Nanobody design against the response regulator PleD

The target was a sequence from PleD, a bacterial response regulator, and the binder was a nanobody (VHH) of 114 residues.

Target sequence: MSGRKILIIDDEEKFCRAIKKALELKTDFQVLTATEGLEGVRLAKTQKPDVVLLDVMMPGMFGTDVAEKLSDDPATSSIPIIFVTAIIKQEEVEAKNYIAGGHSFIAKPVIIDDVIKKINEVL

Starting nanobody: QVQLVESGGGLVQAGGSLRLSCAASGSISNAFLVGWYRQAPGKQRELVAAIILRDYLYYADSVKGRFTLSRDNAKNTVYLQMNSLKPEDTAVYYCNVFLPRRYWGQGTQVTVSS

In silico complex, binder last:
């Protein structure tokens, strides 16, 4: 089987390109990107990724709104979501594994090995 | 299952103040997001103010400097202090909590007359 499919939903295009490149260099993951929430929801439905990396703070549609849309649709409700955010620091994530309702988080700026580890933990 | 009950809405003259309260039936201290949305007639619901990941305060540009969000975790209650109210603030205000899933209140009407 080909590598797992990862969808990144983040309005920062340079971030999406950098993470996609880094993941594809270090893994056999297939990485898709979306820079808008509704585009991301559409890709999740059509491409059926194995994991979604989801920015919290996006113009127009917050990550929590995207997560709700994915959870409300049976086609996407089983896809694990990892939130990626600059709001909290990595040491806070590690110390408070589910400070926000048991959801998975990665703090920005990201370390690619931590991203890979977190992806493998939710698969 | 968490239930949310809003209170504090009403009719107020422009320039006035209101304080909205939202009482939760269970703990909201670890919620991903706790906040307020509003919906004016014929418009889409918009996020007005939120506490995200415990401590990050978000305010929509239209309310910055006029609205203050706070919470009391011991009472499972979140508050929205609305000052310097304008007619364009007229809307139904909905309490919202995102835990593992999203919960909504039934809404409270705020009407600002000129």
């Amino acid at each position: 089987m080909s590598g797992r499919k990862i969808l990144i939903i983040d309005d920062e295009e340079k971030f999406c390109r950098a993470i996609k490149k880094a993941l594809e260099l270090k893994t056999d993951f297939q990485v898709l990107t979306a820079t808008e929430g509704l585009e991301g929801v559409r890709l999740a439905k059509t491409q059926k990724p194995d994991v979604v990396l989801l920015d919290v703070m996006m113009p127009g549609m917050f990550g929590t709104d995207v997560a709700e849309k994915l959870s409300d649709d049976p086609a996407t409700s089983s896809i694990p979501i990892i939130f990626v955010t600059a709001i909290i620091k990595q040491e806070e994530v590690e110390a408070k594994n589910y400070i926000a309702g048991g959801h998975s988080f990665i703090a920005k700026p990201v370390i690619i090995d931590d991203v890979i580890k977190k992806i493998n933990e939710v698969l | 299952q968490v239930q949310l009950v809003e209170s504090g809405g009403g009719l107020v003259q422009a320039g006035g103040s209101l304080r909205l309260s939202c009482a939760a039936s269970g703990s909201i201290s670890n919620a991903f997001l706790v906040g307020w949305y509003r919906q004016a007639p014929g418009k889409q619901r918009e996020l007005v103010a939120a506490i995200i990941l415990r401590d990050y305060l978000y305010y929509a540009d239209s309310v910055k400097g006029r609205f203050t969000l706070s919470r009391d975790n011991a009472k499972n209650t979140v508050y929205l202090q609305m000052n310097s109210l304008k007619p364009e603030d007229t809307a139904v205000y909905y309490c919202n909590v995102f835990l593992p899933r999203r919960y909504w209140g039934q809404g409270t009407q705020v009407t600002v007359s000129s």

The site on the target included the helix residues Thr64, Asp65, Ala67, Glu68 and Glu92 and the strand residues Phe83 and Phe105. Loops contributed Val56, Met57, Phe62, Ile87, Ile88, Lys96, Ile99, Ala100, Gly101 and His103. Numbering runs sequentially along each chain and follows no antibody scheme.

All structures and outcomes here came from model predictions, and none from experiment. Each mutant was made from the running best, initially the starting nanobody, and compared with it.

1. Isoleucine in place of Phe98, in the binder's CDR3, was computed to be strongly unfavorable. The phenylalanine had rested against the target's Thr64 and His103, and without it the nanobody could not be placed with confidence. Since isoleucine is also hydrophobic, the ring's size or flat shape probably mattered.

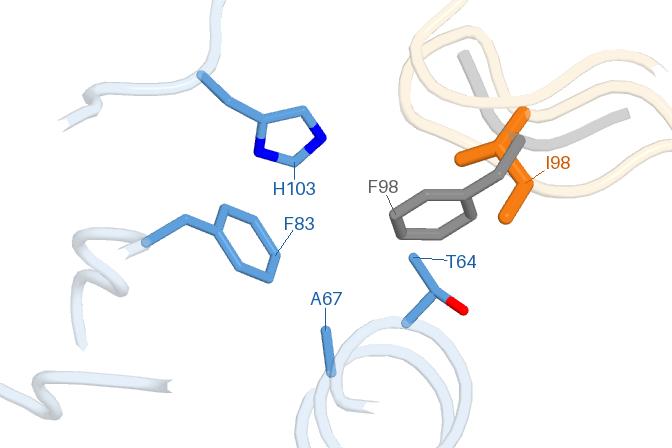
Isoleucine in place of binder Phe98, near target Thr64, Ala67, Phe83 and His103, with the old side chain gray, the new one orange and target residues blue. In every panel, a dashed line is a polar contact in that particular model; the text counts only contacts that most of the models share.

2. A mutant with threonine in place of Ile52 (CDR2) and tyrosine in place of Phe98 was computed to be unfavorable. Thr52 met the target's Ile87 instead of Phe62, and Tyr98 kept target Thr64 but lost His103. The nanobody shifted, gaining some packing elsewhere, but its Phe32 left target Phe83 and His103, and its Asn30 lost a backbone hydrogen bond to target Gly101.

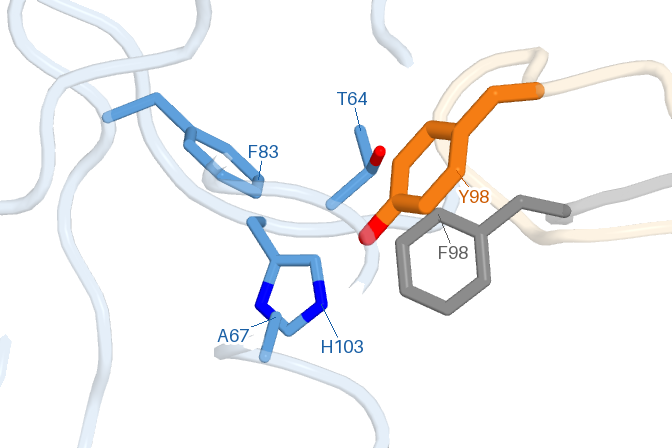
Tyrosine in place of binder Phe98, with target Thr64, Ala67, Phe83 and His103.

3. Leucine in place of Phe32 (CDR1), phenylalanine in place of Tyr58 (CDR2) and glutamine in place of Arg102 (CDR3) were together computed to be unfavorable. Leu32 kept the target's Thr64, Phe83 and Phe105 but not Val56 or His103, while Phe58 stayed on target Phe62. Neutral glutamine could not preserve the arginine's salt bridges to target Asp65 and Glu68, a plausible cost. The binder's Asn30 also lost its backbone bond.

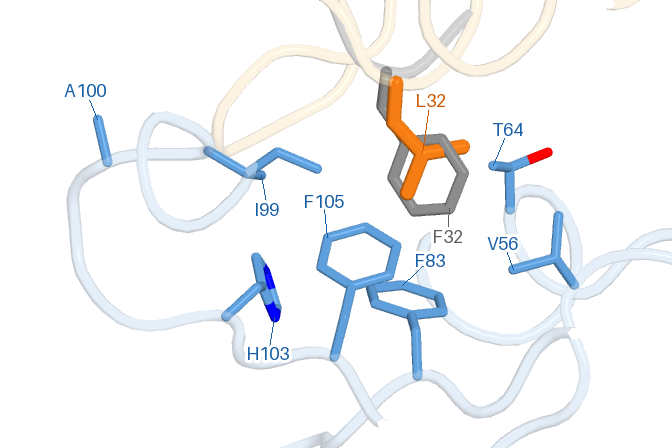
Leucine in place of binder Phe32, with target Val56, Thr64, Phe83, His103 and Phe105.

4. The next mutant had leucine in place of Phe32, isoleucine in place of Val34 and isoleucine in place of Leu53. It was computed to be favorable and became the running best. Leu32 packed as in mutant 3, and Ile34 stayed off the target. In CDR2, Ile53 added target Thr85 to the leucine's partners, Ile87, Ile88 and Phe105. The binder's Ile52 also reached target Met57, and its Phe98 reached target Phe83. The hydrophobic surfaces may have fitted more closely, though no single swap could be credited.

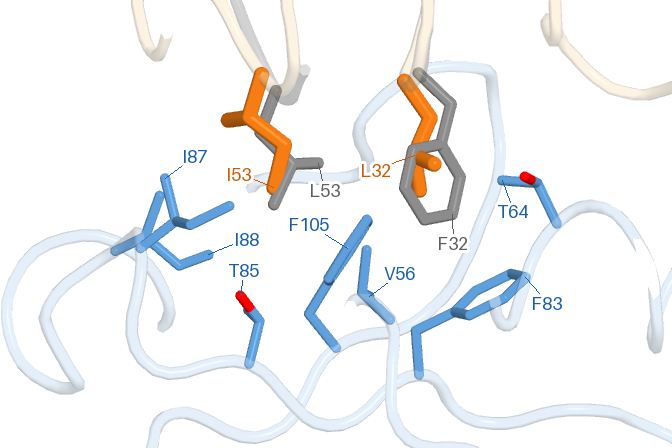
Leucine in place of binder Phe32 and isoleucine in place of Leu53, with target Thr64, Phe83, Thr85, Ile87, Ile88 and Phe105.

5. With threonine in place of Leu99 (CDR3) and tyrosine in place of Arg102, the change was computed to be highly unfavorable. Position 99 lost its backbone hydrogen bond to the target's His103. Tyr102 hydrogen-bonded to target Thr64 and the Asp65 backbone but formed no salt bridges, suggesting that neutral bonds were a poor substitute beside two acidic residues.

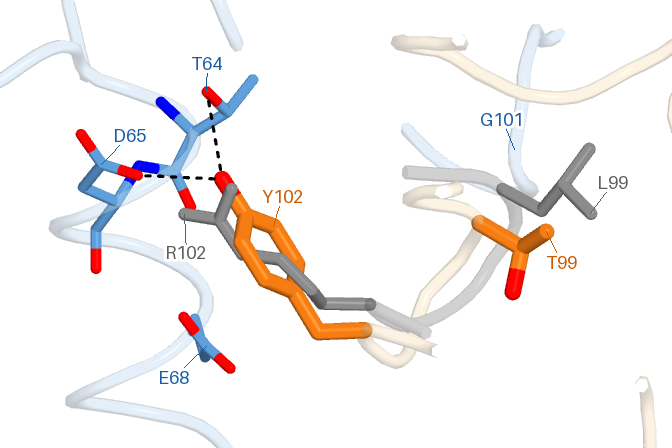
Tyrosine in place of binder Arg102 and threonine in place of Leu99, with target Thr64, Asp65, Glu68 and Gly101.

6. Isoleucine in place of Leu32, paired with methionine in place of Leu99, was computed to be unfavorable. Ile32, which branches closer to the backbone, left the target's Thr64 and picked up Ala100 and His103. Met99 made no lasting contact, so the backbone bond to target His103 went too. Either loss could have contributed.

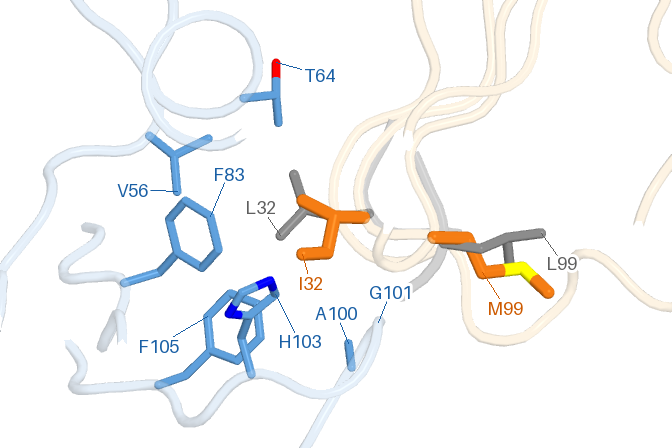
Isoleucine in place of binder Leu32 and methionine in place of Leu99, with target Thr64, Phe83, Ala100, His103 and Phe105.

7. Asparagine in place of Leu33, tryptophan in place of Ile52 and leucine in place of Phe98 were computed to be very unfavorable as a set. No reliable binding arrangement emerged. Leu33 had lain on the target's Thr64, Ile52 on Met57, Phe62 and Ile87, and Phe98 on Thr64, Ala67, Phe83 and His103, so much of the nonpolar interface changed at once.

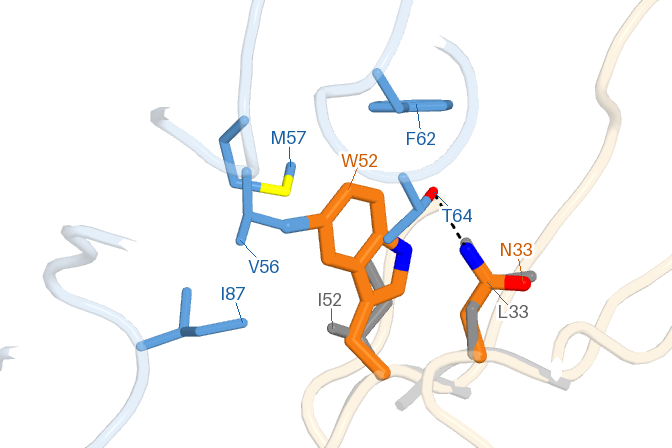
Tryptophan in place of binder Ile52 and asparagine in place of Leu33, with target Val56, Met57, Phe62, Thr64 and Ile87.

8. Tyrosine in place of Ile53, on its own, was computed to be unfavorable by a wide margin. The ring kept the target's Ile88 and reached Glu92, but gave up Thr85, Ile87 and Phe105. In this background it apparently failed to settle into the hydrophobic patch that isoleucine had occupied.

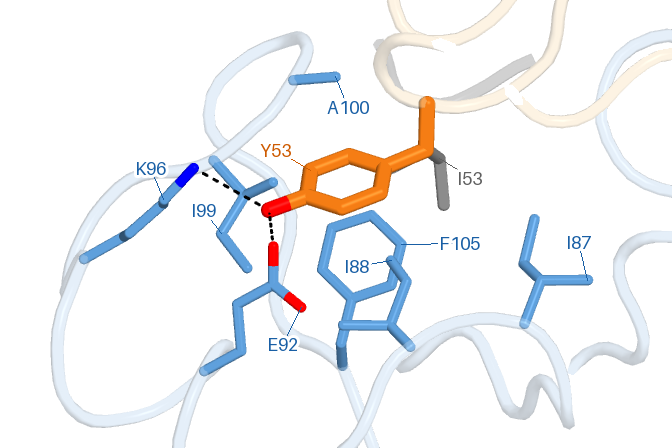
Tyrosine in place of binder Ile53, with target Ile87, Ile88, Glu92, Lys96 and Phe105.

9. This mutant combined aspartate in place of Tyr56 (CDR2), lysine in place of Leu99 and asparagine in place of Arg102. It was computed to be strongly unfavorable, and its position on the target was uncertain. The swaps put a charge where a ring had covered target Met57 and Ile87, and removed the arginine that paired with target Asp65 and Glu68. Both were plausible liabilities.

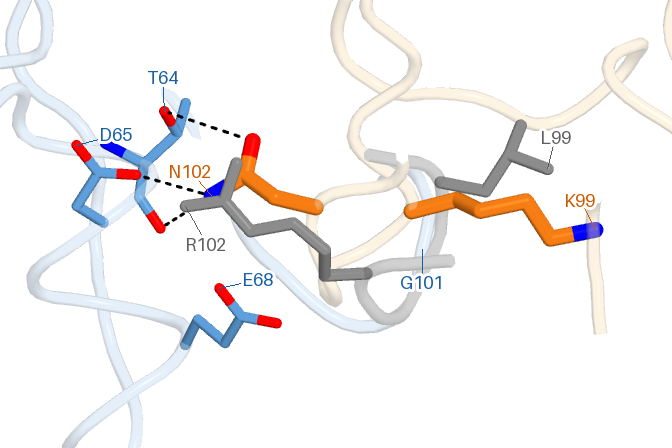
Asparagine in place of binder Arg102 and lysine in place of Leu99, with target Thr64, Asp65, Glu68 and Gly101.

10. Glutamate in place of Pro100, in CDR3, was computed to be favorable, and this mutant took over as the running best. The proline had packed against the target's Gly101 and made a backbone hydrogen bond to His103, whereas the glutamate only grazed them. The contacts did not explain the gain, although removing proline may have freed the loop's backbone.

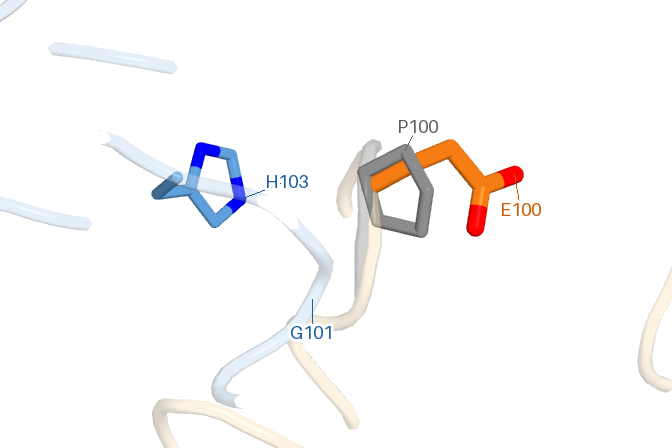
Glutamate in place of binder Pro100, with target Gly101 and His103.

11. For glutamine in place of Leu33, tyrosine in place of Ile53 and asparagine in place of Phe98, the result was computed to be very unfavorable. The model found no dependable complex. Leu33 had covered the target's Phe62 and Thr64, and Ile53 the target's Ile87, Ile88 and Tyr98. Polar amides at binder positions 33 and 98 probably suited their largely nonpolar surroundings poorly.

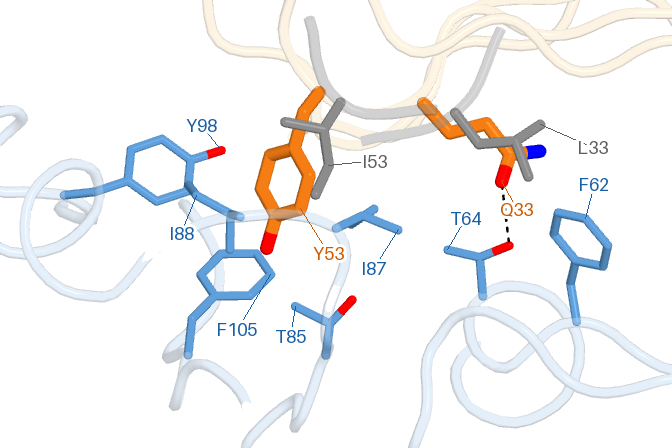
Tyrosine in place of binder Ile53 and glutamine in place of Leu33, with target Phe62, Thr64, Ile87, Ile88 and Tyr98.

12. Tryptophan in place of Ile52 with isoleucine in place of Leu99 was computed to be unfavorable. Ile99 kept the backbone bond to the target's His103, and Trp52 added target Val56 and Thr64 to the old contacts. However, the binder's Leu33 lost target Thr64, and its Arg54 came near the like-charged target Lys96. The large indole may have crowded its neighbors.

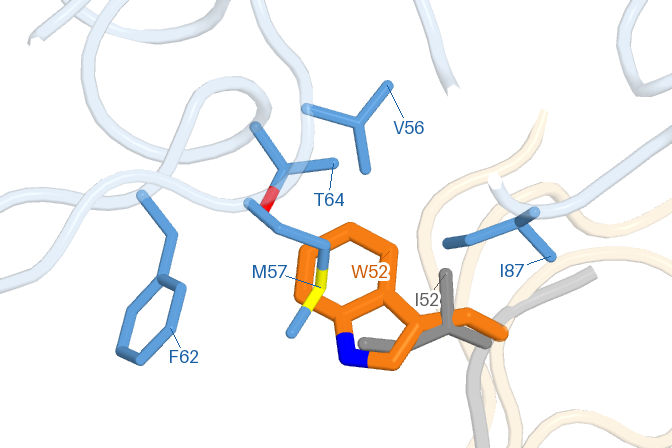
Tryptophan in place of binder Ile52, with target Val56, Met57, Phe62, Thr64 and Ile87.

13. Tyrosine in place of Ala31, serine in place of Leu32 and lysine in place of Arg54 were jointly computed to be highly unfavorable, leaving no trustworthy placement. Ala31 had only brushed the target, and Arg54 had formed a salt bridge with target Glu92. Leu32 had sat among target Thr64, Phe83, Ala100, His103 and Phe105, a space that small, polar serine was unlikely to fill.

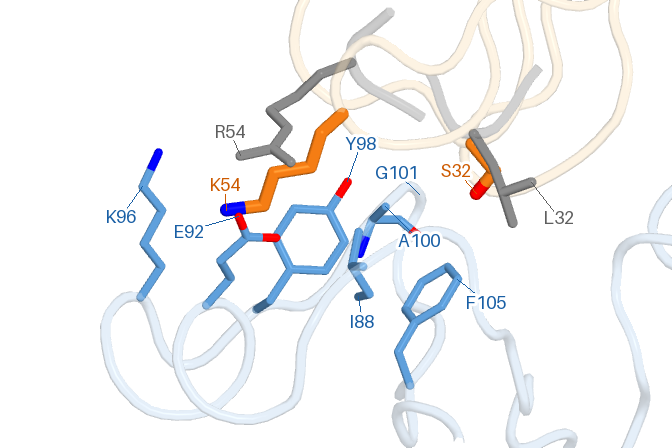
Serine in place of binder Leu32 and lysine in place of Arg54, with target Glu92, Lys96, Tyr98, Ala100 and Phe105.

14. A mutant carrying arginine in place of Leu32 and proline in place of Arg102 was computed to be strongly unfavorable. It could not be positioned reliably. One swap brought a charge to the target's aromatic patch at Phe83 and Phe105, and the other took one away from its acidic Asp65 and Glu68. Either might have sufficed.

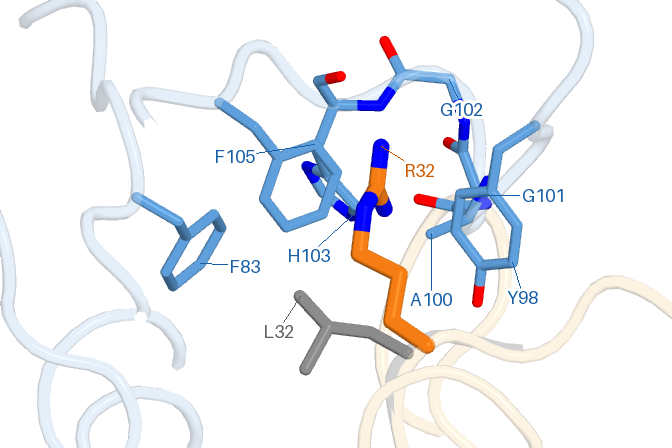
Arginine in place of binder Leu32, overlaid on the earlier design's pose, with target Phe83, Tyr98, Ala100, His103 and Phe105.

15. Asparagine in place of Leu32, with nothing else changed, was computed to be very unfavorable. Again no convincing complex formed. Asparagine is close to leucine in size, so the result pointed to polarity: an amide against the target's Phe83 and Phe105 would shed water with little in return.

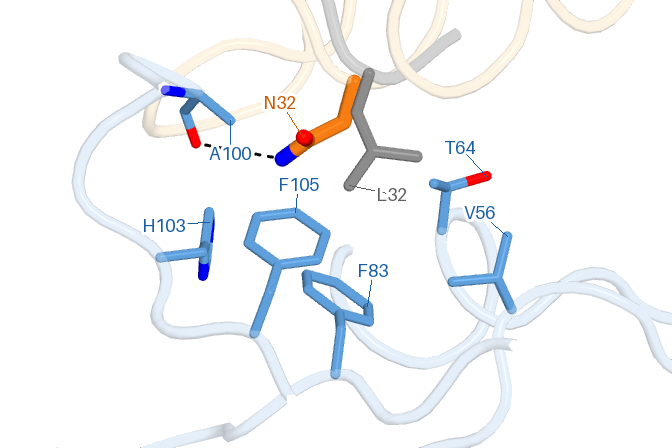
Asparagine in place of binder Leu32, with target Val56, Thr64, Phe83, Ala100, His103 and Phe105.

16. Phenylalanine in place of Ala31 and tyrosine in place of Ile53 were computed to be favorable together, and both were carried into the running best. Phe31 made only glancing contact with the target's Ala100. Tyr53 left target Tyr98 but kept Ile87 and Ile88, added Ile99 and hydrogen-bonded to Glu92, giving both ring and hydroxyl suitable partners. The same tyrosine had fared badly in mutant 8, so its fit may have depended on the binder's Phe31, Glu100 or both.

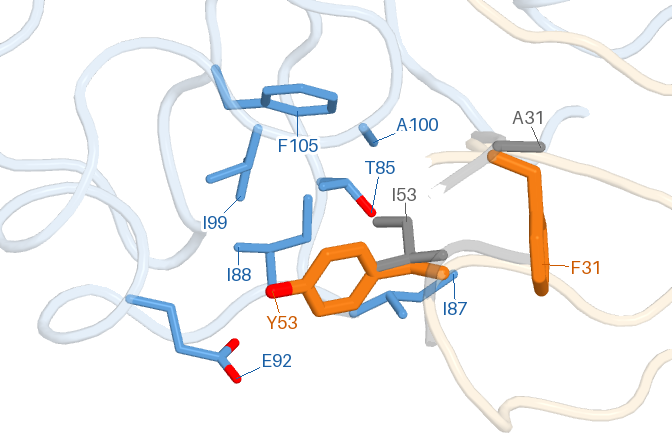
Tyrosine in place of binder Ile53 and phenylalanine in place of Ala31, with target Ile87, Ile88, Glu92, Ile99 and Ala100.

17. Isoleucine in place of Leu32 plus threonine in place of Arg102 was computed to be unfavorable to a large degree. Ile32 moved off the target's Thr64 and Phe83 toward Ala100 and His103. Short, neutral Thr102 still touched target Glu68 but lost both salt bridges and the bond to the target's Thr64 backbone. Two anchors thus appeared to loosen together.

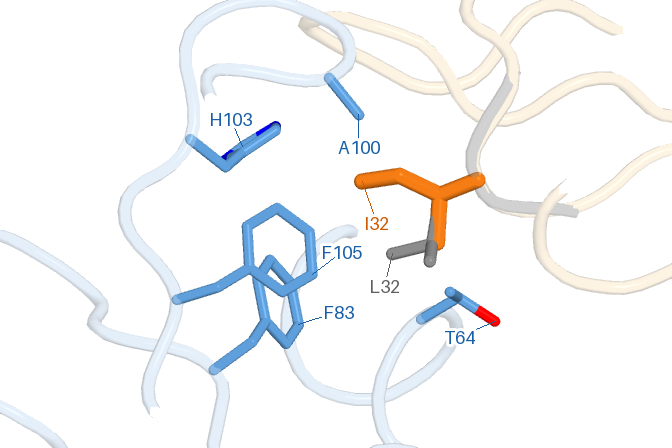
Isoleucine in place of binder Leu32, with target Thr64, Phe83, Ala100, His103 and Phe105.

18. Three CDR3 swaps, tyrosine in place of Phe98, glycine in place of Leu99 and asparagine in place of Glu100, were computed to be highly unfavorable. The contacts offered little explanation, since all three positions kept their partners. The binder's Asn30 changed how it bonded to target Gly101, and its Tyr53 gained target Ala100. A buried hydroxyl or a more flexible loop might have been costly.

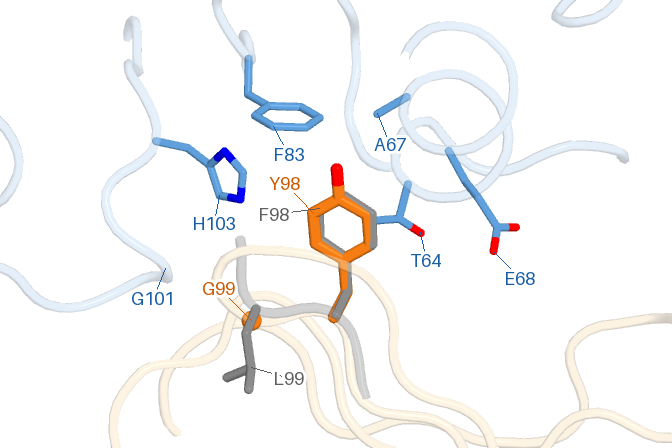
Tyrosine in place of binder Phe98 and glycine in place of Leu99, with target Thr64, Ala67, Phe83, Gly101 and His103.

19. With glycine in place of Tyr56 and lysine in place of Arg102, the mutant was computed to be unfavorable. Glycine gave up the ring's packing on the target's Met57 and Ile87. Lysine kept the salt bridge to target Asp65 but lost the one to Glu68 and the bond to the Thr64 backbone. Its single amino group probably could not serve as many partners as arginine's broad guanidinium.

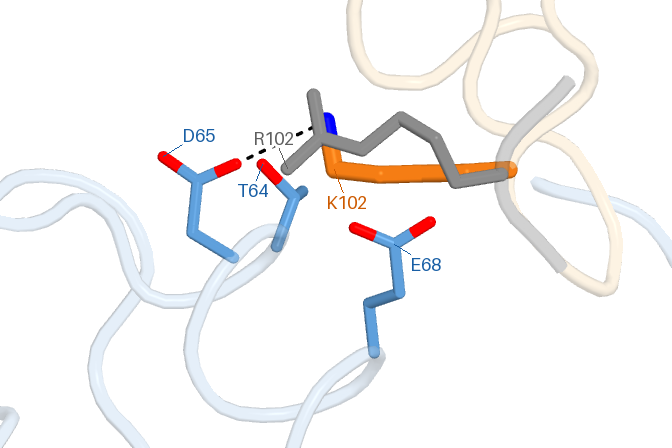
Lysine in place of binder Arg102, with target Thr64, Asp65 and Glu68.

Mutant 16 was the best design overall. It differed from the start by Phe31, Leu32, Ile34, Tyr53 and Glu100, was computed to be far more favorable, and had a confidently predicted interface.

Final nanobody: QVQLVESGGGLVQAGGSLRLSCAASGSISNFLLIGWYRQAPGKQRELVAAIIYRDYLYYADSVKGRFTLSRDNAKNTVYLQMNSLKPEDTAVYYCNVFLERRYWGQGTQVTVSS

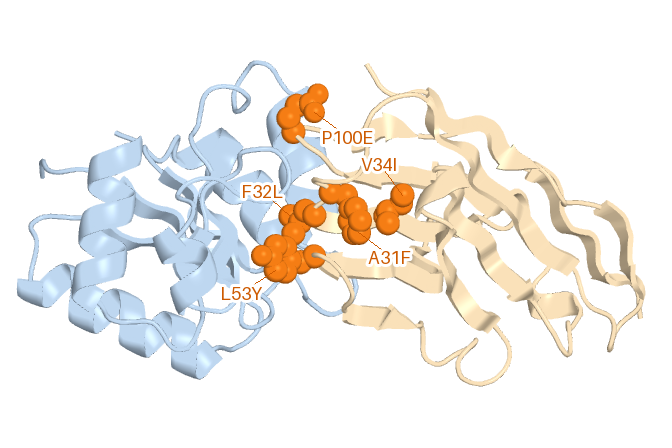
The whole final complex, with the target pale blue, the binder pale orange and the side chains that differ from the start as orange spheres.

The predictions favored a hydrophobic center on the binder. Leu32 lay on the target's Thr64, Phe83 and Phe105, and the binder's Phe98 on target Thr64, Ala67, Phe83 and His103. Single swaps argued against a polar residue at binder position 32 and against trading the ring at 98 for isoleucine. Alongside, the binder's Leu33, Leu47, Ile52, Tyr56 and Tyr58 covered the target's Met57, Phe62 and Ile87. Tyrosine at binder position 53 bridged that greasy surface and target Glu92, but was favored only with Phe31 and Glu100 present.

At the acidic edge, the predictions favored arginine at binder position 102, paired with target Asp65 and Glu68 and supported by the framework's Tyr37, Arg45 and Trp104. The binder's Arg54 paired with target Glu92, while the backbones of its Asn30 and Leu99 bonded to target Gly101 and His103. Glutamate was preferred to proline at binder position 100, despite little contact. Mutants that replaced the binder's Arg102, Leu99 or Tyr56, made its position 33 polar, or put threonine or tryptophan at its position 52 were all computed to be unfavorable. Those swaps always came with others, so they were less certain things to avoid.